# Designing a nanobody against ribosomal protein bL21

The target is large ribosomal subunit protein bL21 from *Rickettsia peacockii*.

Target sequence: MFAVIKAGGKQYKVDRNSIIKVEKIDGELGSKIQFDQVLMIGEYSKPSFIGTPIVKGAVVTAEITNQLKDNKIIVFKKKRRKNYRRKAGHRQELTELKILDITKQ

Starting nanobody, numbered sequentially along the chain: QVQLQESGGGLVQPGGSLRLSCTASESLSSFESMGWYRQISGKERELVARIYIRRGSTDYSDSVKGRFTITRDNTKNTVYLQMNSLKRGDTAVYYCNALVRREDYSLDIWGQGTQVTVSS

Predicted structure:
């Protein structure tokens, strides 16, 4: 069984025990998160529930496993001018989650 | 980050009363609910009482109905648990809980806990 959830303007396809990184969620390690913006529930060999736009009564439960910052790759260096400056990566704050369960009433 | 500070625990005789307080670091209006859970030694944490902030409705476990009352003071960002007719079986660590609602998810926040001991 898998679900597609909406979090922070992005969509994530998850199943039980999936590890995902989302935009920072303010919480301590071990905190439980419930996502109720579930767009779809499916099984790999069976019919799916597809939301319009949300699958009602569906909840994905997750646990915070890490709080981290991710470095960005500096994508520009070259220009016309011979000098440049390097540009430090802009860190994005991320929260690592472990998916615990997918439920539908 | 939301923080919860409990107070009011202690030692009391059977039949006595205590009032627990839980103060939040932000306005109660940002929570869906606040409440109290307890952990009796050797057992899982269980719900005692909960208040839903917007609608004002309350839930109580069967074991405390009629004896415990949950109330709130929005001006102090505080929730209270009045515990009357205390029994030895009410001995536990009591934890304040808040359910914080965000756009795409909800998150449980917990206090550090306060000990309540009912003993003669």
């Amino acid at each position: 069984m898998f679900a597609v959830i909406k979090a922070g303007g992005k969509q994530y396809k998850v199943d039980r025990n999936s590890i995902i990184k989302v935009e920072k969620i303010d919480g301590e390690l071990g905190s439980k998160i419930q996502f109720d913006q579930v767009l779809m529930i499916g099984e790999y060999s069976k019919p799916s529930f597809i939301g319009t736009p949300i699958v009602k009564g569906a909840v994905v439960t997750a646990e915070i496993t890490n709080q981290l910052k991710d470095n960005k790759i500096i994508v520009f260096k070259k220009k016309r001018r011979k000098n440049y400056r390097r540009k430090a990566g802009h860190r994005q704050e991320l929260t690592e989650l472990k998916i615990l369960d997918i439920t539908k009433q | 980050q939301v923080q919860l500070q409990e107070s009011g625990g202690g030692l009391v005789q059977p039949g006595g009363s205590l009032r627990l307080s839980c103060t939040a670091s932000e306005s109660l209006s940002s929570f869906e609910s606040m409440g109290w859970y307890r952990q009796i030694s050797g057992k899982e944490r269980e719900l005692v009482a909960r208040i839903y902030i917007r609608r004002g409705s309350t839930d109580y476990s069967d074991s405390v109905k009629g004896r415990f009352t949950i109330t709130r003071d929005n001006t102090k960002n505080t929730v209270y648990l009045q515990m009357n007719s205390l029994k030895r079986g009410d001995t536990a660590v009591y934890y304040c809980n808040a359910l914080v609602r965000r756009e795409d998810y909800s998150l449980d926040i917990w206090g550090q806990g306060t000990q309540v001991t009912v003993s003669s």

All structures and effects described here come from computational prediction and may not reflect real binding.

## The middle of CDR3

The first mutant changes the binder's tyrosine 105 to leucine, and predicted affinity falls sharply. Tyr105, in the CDR3 loop, rests against the target's hydrophobic Ile25, Ile33 and Phe35. With leucine, the binder cannot be placed reliably. Leucine is also hydrophobic, so this patch probably needs the size or flat shape of the ring.

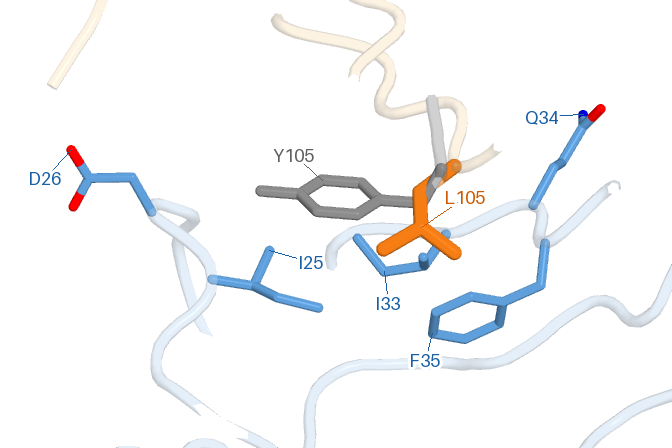
Tyrosine 105 to leucine, overlaid on the earlier pose near target Ile25, Ile33 and Phe35, with the old side chain gray, the new one orange and the target blue. Each close-up shows one of several predicted models, with close polar atoms joined by dashes; the text goes by what most predictions agree on, which may be fewer bonds.

Introducing aspartate 104 to asparagine and tyrosine 105 to lysine greatly lowers predicted affinity. Asp104 touches target Ala7 and hydrogen-bonds to the backbone of Gly8, but the mutant has no dependable binding position. A charge facing the hydrophobic patch is a likely cause, though asparagine may contribute.

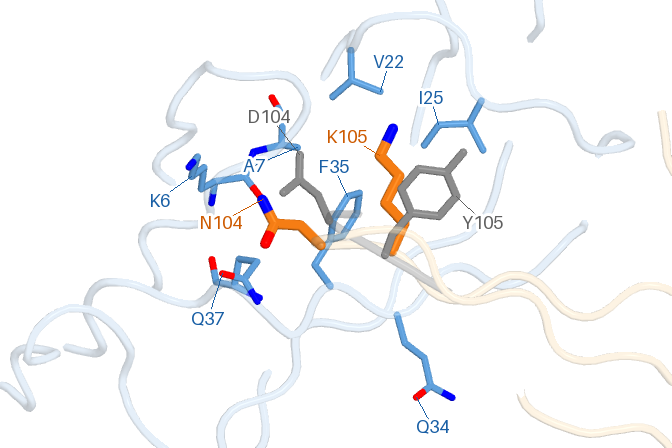
Aspartate 104 to asparagine and tyrosine 105 to lysine, overlaid on the earlier pose near target Ala7, Ile25 and Phe35.

Changing phenylalanine 31 to isoleucine and aspartate 104 to tryptophan is expected to raise binding. Binder position 31, in CDR1, makes no lasting target contact with either side chain. Trp104 gives up the hydrogen bond but spreads across target Ala7, Gly8, Val22, Glu23, Ile25 and Phe35. Burying this largely nonpolar surface plausibly explains the gain, although the substitutions are not tested separately. This mutant becomes the current lead.

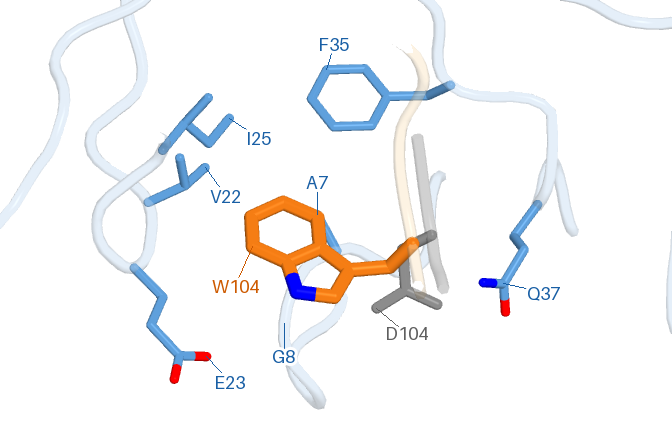
Aspartate 104 to tryptophan, with target Ala7, Gly8, Val22, Glu23, Ile25 and Phe35.

## CDR3 and the target strand around Ile33

The mutant with leucine 99 to serine and leucine 107 to asparagine seems, in the model, to bind much less strongly than the current lead. In the lead, Leu99 touches target Gln34 and Leu107 touches Ile33. Ser99 loses its contact, while Asn107 still meets Ile33, offering a polar amide to a hydrocarbon side chain. Either change could be costly.

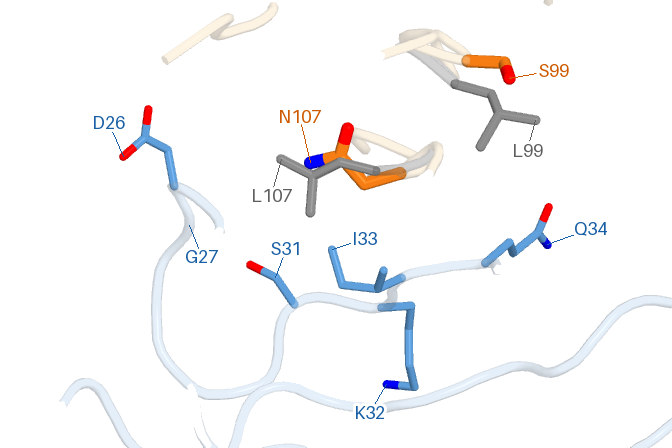
Leucine 99 to serine and leucine 107 to asparagine, with target Lys32, Ile33 and Gln34.

If the lead is edited by tryptophan 104 to aspartate and aspartate 108 to phenylalanine, it is predicted to bind less strongly. Phe108 keeps this position's backbone hydrogen bond with target Lys32 and adds contact with Lys32 and Gln34. Asp104, however, retreats to Ala7 and the Gly8 backbone. The surface lost at 104 probably outweighs anything gained at 108.

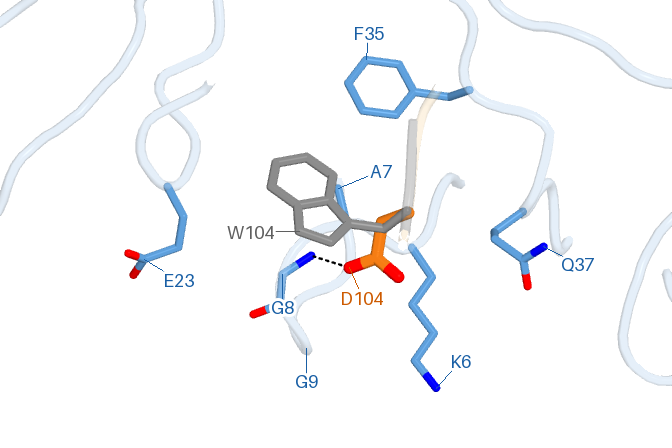
Tryptophan 104 to aspartate, with target Ala7, Gly8, Glu23 and Phe35.

Where tyrosine 105 to arginine and serine 106 to aspartate are combined, computed affinity drops steeply. The lead's Ser106 forms a backbone-to-backbone hydrogen bond with target Gln34, as neighbouring β-strands do. The mutant yields no trustworthy complex, perhaps because arginine replaces the ring with a charged group poorly suited to Ile25, Ile33 and Phe35.

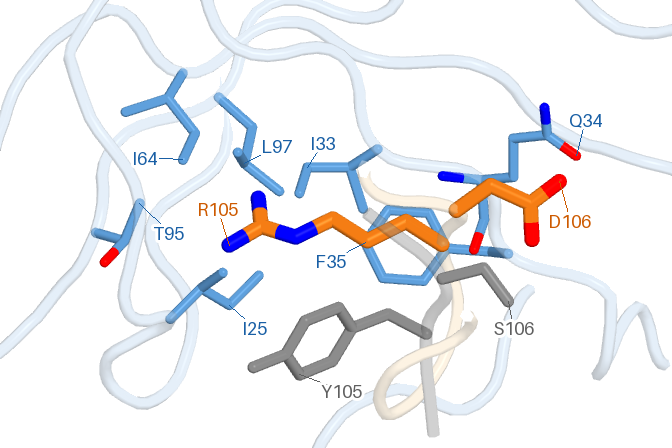
Tyrosine 105 to arginine and serine 106 to aspartate, overlaid on the earlier pose near target Ile25, Ile33, Gln34 and Phe35.

Introducing leucine 99 to glycine and aspartate 108 to lysine lowers predicted affinity. Glycine has no side chain to reach target Gln34. Lys108 only grazes target Lys32, where Asp108 has a backbone hydrogen bond. Repulsion between the lysines is plausible, as is extra loop flexibility from glycine.

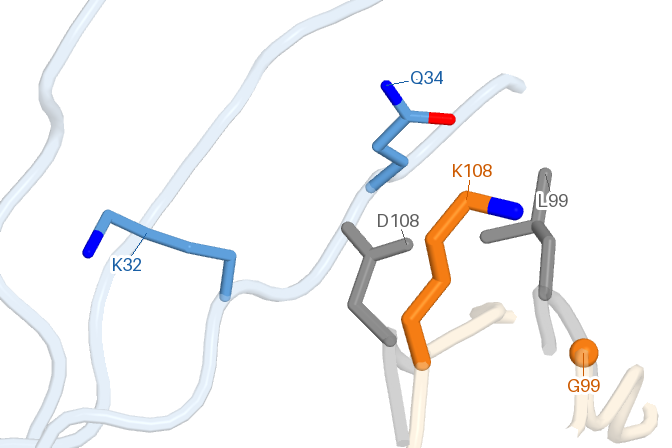
Leucine 99 to glycine and aspartate 108 to lysine, with target Lys32 and Gln34.

Changing tryptophan 104 to glutamate and serine 106 to asparagine is expected to reduce binding severely. Asn106 preserves the backbone bond with target Gln34. Glu104 touches Ala7 and hydrogen-bonds to the backbone of Gly8 and Gly9, but leaves Val22, Glu23, Ile25 and Phe35. Polar bonds here appear to be poor compensation for the tryptophan's broad coverage.

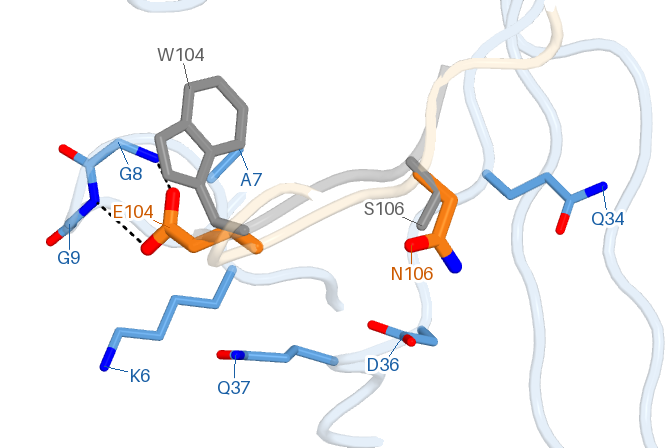
Tryptophan 104 to glutamate and serine 106 to asparagine, with target Ala7, Gly8, Gly9 and Gln34.

The leucine 99 to lysine mutant is predicted to bind about as strongly as the current lead. Lysine hydrogen-bonds to target Gln34, which leucine simply leans against. Glutamine offers both methylene groups and an amide, so the two kinds of contact may be of similar value. The lead keeps Leu99.

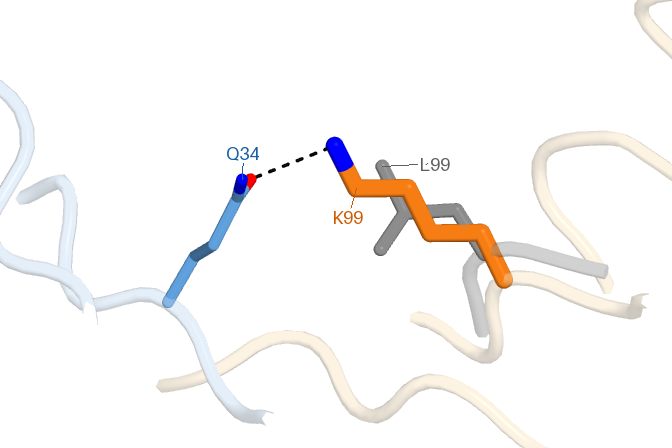
Leucine 99 to lysine, with target Gln34.

## CDR3 over the surface around Phe35

If the lead receives tyrosine 105 to asparagine and serine 106 to aspartate, it is expected to bind far less strongly. The model finds no convincing arrangement for the complex. Small, polar asparagine seems ill suited to covering target Ile25, Ile33 and Phe35, although Asp106, beside Gln34, could also interfere.

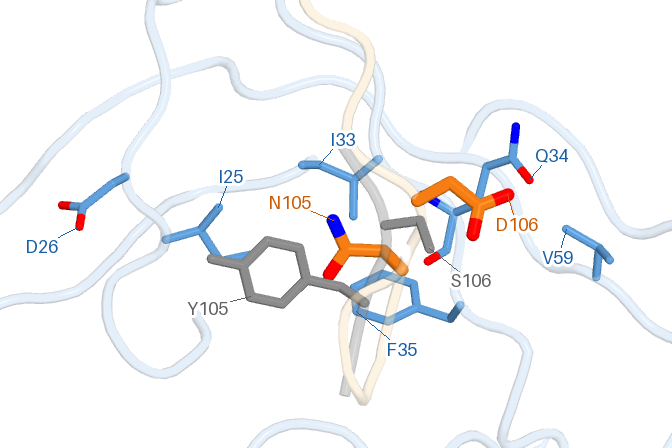
Tyrosine 105 to asparagine and serine 106 to aspartate, overlaid on the earlier pose near target Ile25, Ile33, Gln34 and Phe35.

Where tryptophan 104 to tyrosine and leucine 107 to glutamate are made, predicted affinity falls heavily. The binder's placement becomes uncertain, so the new contacts cannot be read. Tyrosine is smaller than tryptophan, and glutamate brings charge to the position facing target Ile33. This pair cannot show whether tyrosine alone would serve at 104.

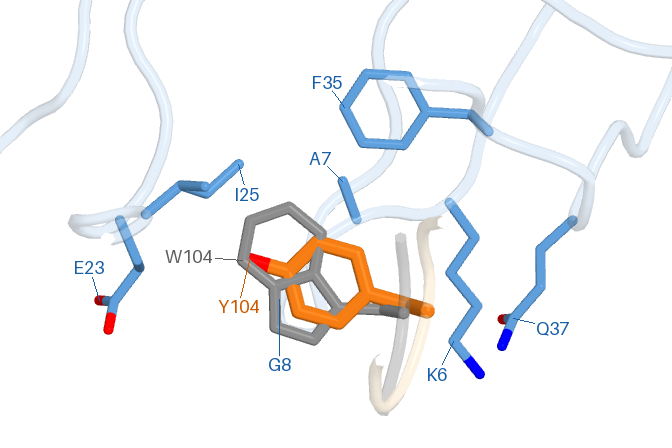
Tryptophan 104 to tyrosine, with target Ala7, Gly8, Glu23, Ile25 and Phe35.

Introducing tyrosine 105 to methionine and serine 106 to threonine sharply lowers computed affinity. Met105 still meets target Ile25, Ile33 and Phe35, and Thr106 still bonds to the Gln34 backbone, so the contacts do not explain the loss. A flexible chain may fit less snugly than a rigid ring.

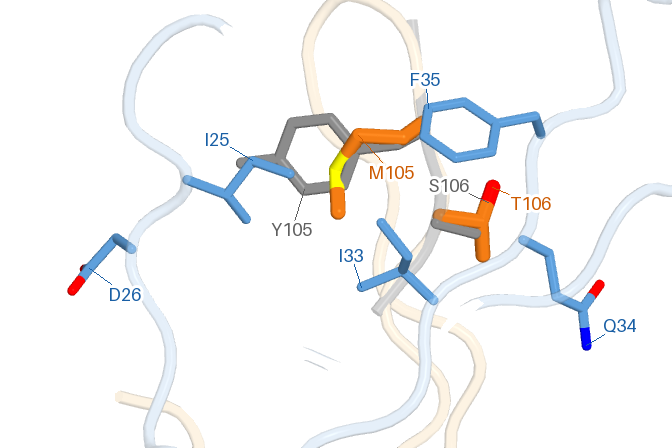
Tyrosine 105 to methionine and serine 106 to threonine, with target Ile25, Ile33, Gln34 and Phe35.

## Positions 104 to 108 and their target neighbours

Changing the binder's glutamate 32 to aspartate and aspartate 108 to glutamate is expected to raise binding. Binder position 32, in CDR1, has no persistent target contact before or after. Glu108 retains the backbone bond with target Lys32 and now also lies against that residue. Its longer, negative side chain may suit the lysine, though no salt bridge appears and an indirect CDR1 effect remains possible. Both substitutions enter the current lead.

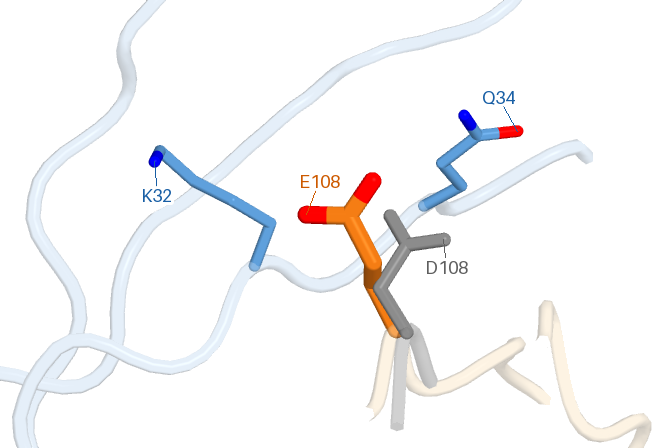
Aspartate 108 to glutamate, with target Lys32 and Gln34.

The leucine 107 to isoleucine mutant seems, by prediction, to bind more strongly than the current lead. Ile107 keeps the contact with target Ile33 and also reaches target Ser31. Isoleucine branches closer to the backbone and favors extended strands, which may improve the fit. This single substitution accounts for the gain and is carried forward.

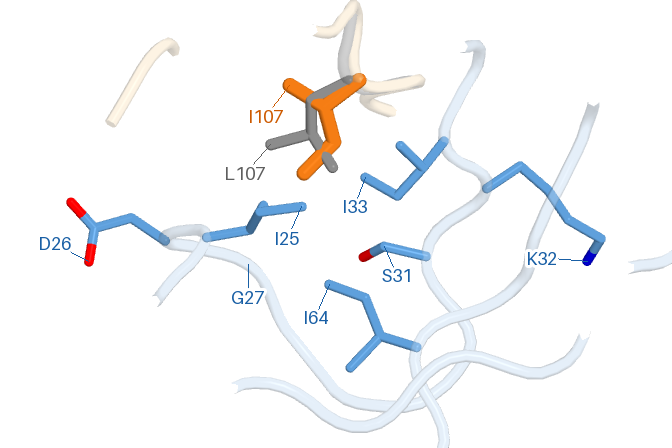
Leucine 107 to isoleucine, with target Ser31, Lys32 and Ile33.

If the lead is edited by tryptophan 104 to phenylalanine and tyrosine 105 to glutamine, it is predicted to bind much less strongly. Phe104 touches only target Gly8, losing most of the tryptophan's footprint. Gln105 still reaches Ile25, Ile33 and Phe35, but with a polar side chain. Both changes plausibly weaken the hydrophobic centre of the interface.

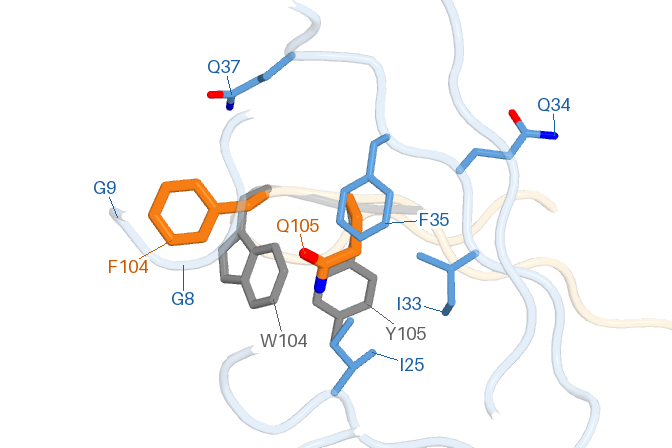
Tryptophan 104 to phenylalanine and tyrosine 105 to glutamine, with target Gly8, Ile25, Ile33 and Phe35.

Where serine 106 to glutamate is made, predicted affinity slips. The backbone bond with target Gln34 survives, but Leu99 loses Gln34 and Glu108 no longer lies against Lys32. Meanwhile, the binder's framework Gln1 gains contact with target Asp26 and Gly27. The larger, charged side chain may shift how the binder sits, so the lead keeps Ser106.

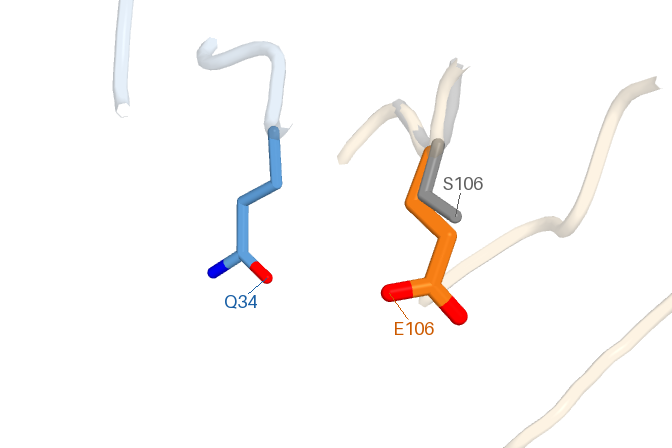
Serine 106 to glutamate, with target Gln34.

## What bL21 asks of a binder

The best design carries the new binder residues Ile31, Asp32, Trp104, Ile107 and Glu108. It is predicted to bind far better than the starting nanobody, with a confidently modelled interface.

Final sequence: QVQLQESGGGLVQPGGSLRLSCTASESLSSIDSMGWYRQISGKERELVARIYIRRGSTDYSDSVKGRFTITRDNTKNTVYLQMNSLKRGDTAVYYCNALVRREWYSIEIWGQGTQVTVSS

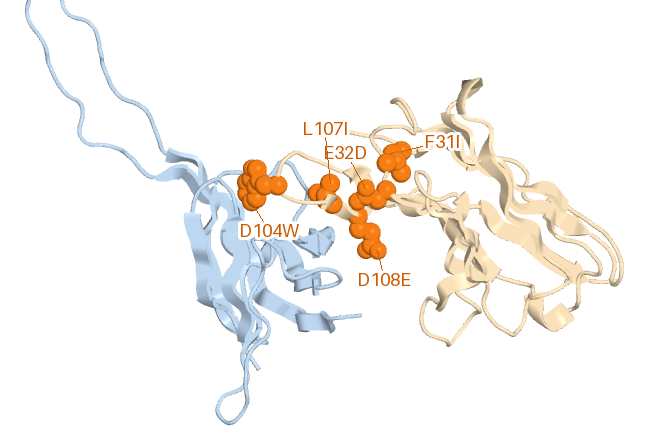
The final complex, with the target pale blue, the binder pale orange and the side chains that differ from the start as orange spheres.

The predictions favor an interface carried by CDR3, with large aromatic side chains at its centre. Trp104 spans the target from Ala7 and Gly8 to Ile25 and Phe35, while Tyr105 covers Ile25, Ile33 and Phe35. Every mutant that replaces either ring fares worse, though most also carry a second substitution.

Beside them, the models favor small Ser106 and acidic Glu108, whose backbones pair with target Gln34 and Lys32, and branched, hydrophobic Ile107 against target Ser31 and Ile33. Binder Arg101, never varied, forms a salt bridge with target Asp36. Position 99 accepts leucine or lysine, both long enough to reach Gln34.

The predictions argue against smaller or charged replacements for the two rings, polar residues at 107 and glutamate at 106. More tentatively, they disfavor very short side chains at 99 and a positive charge at 108, opposite the target's Lys32.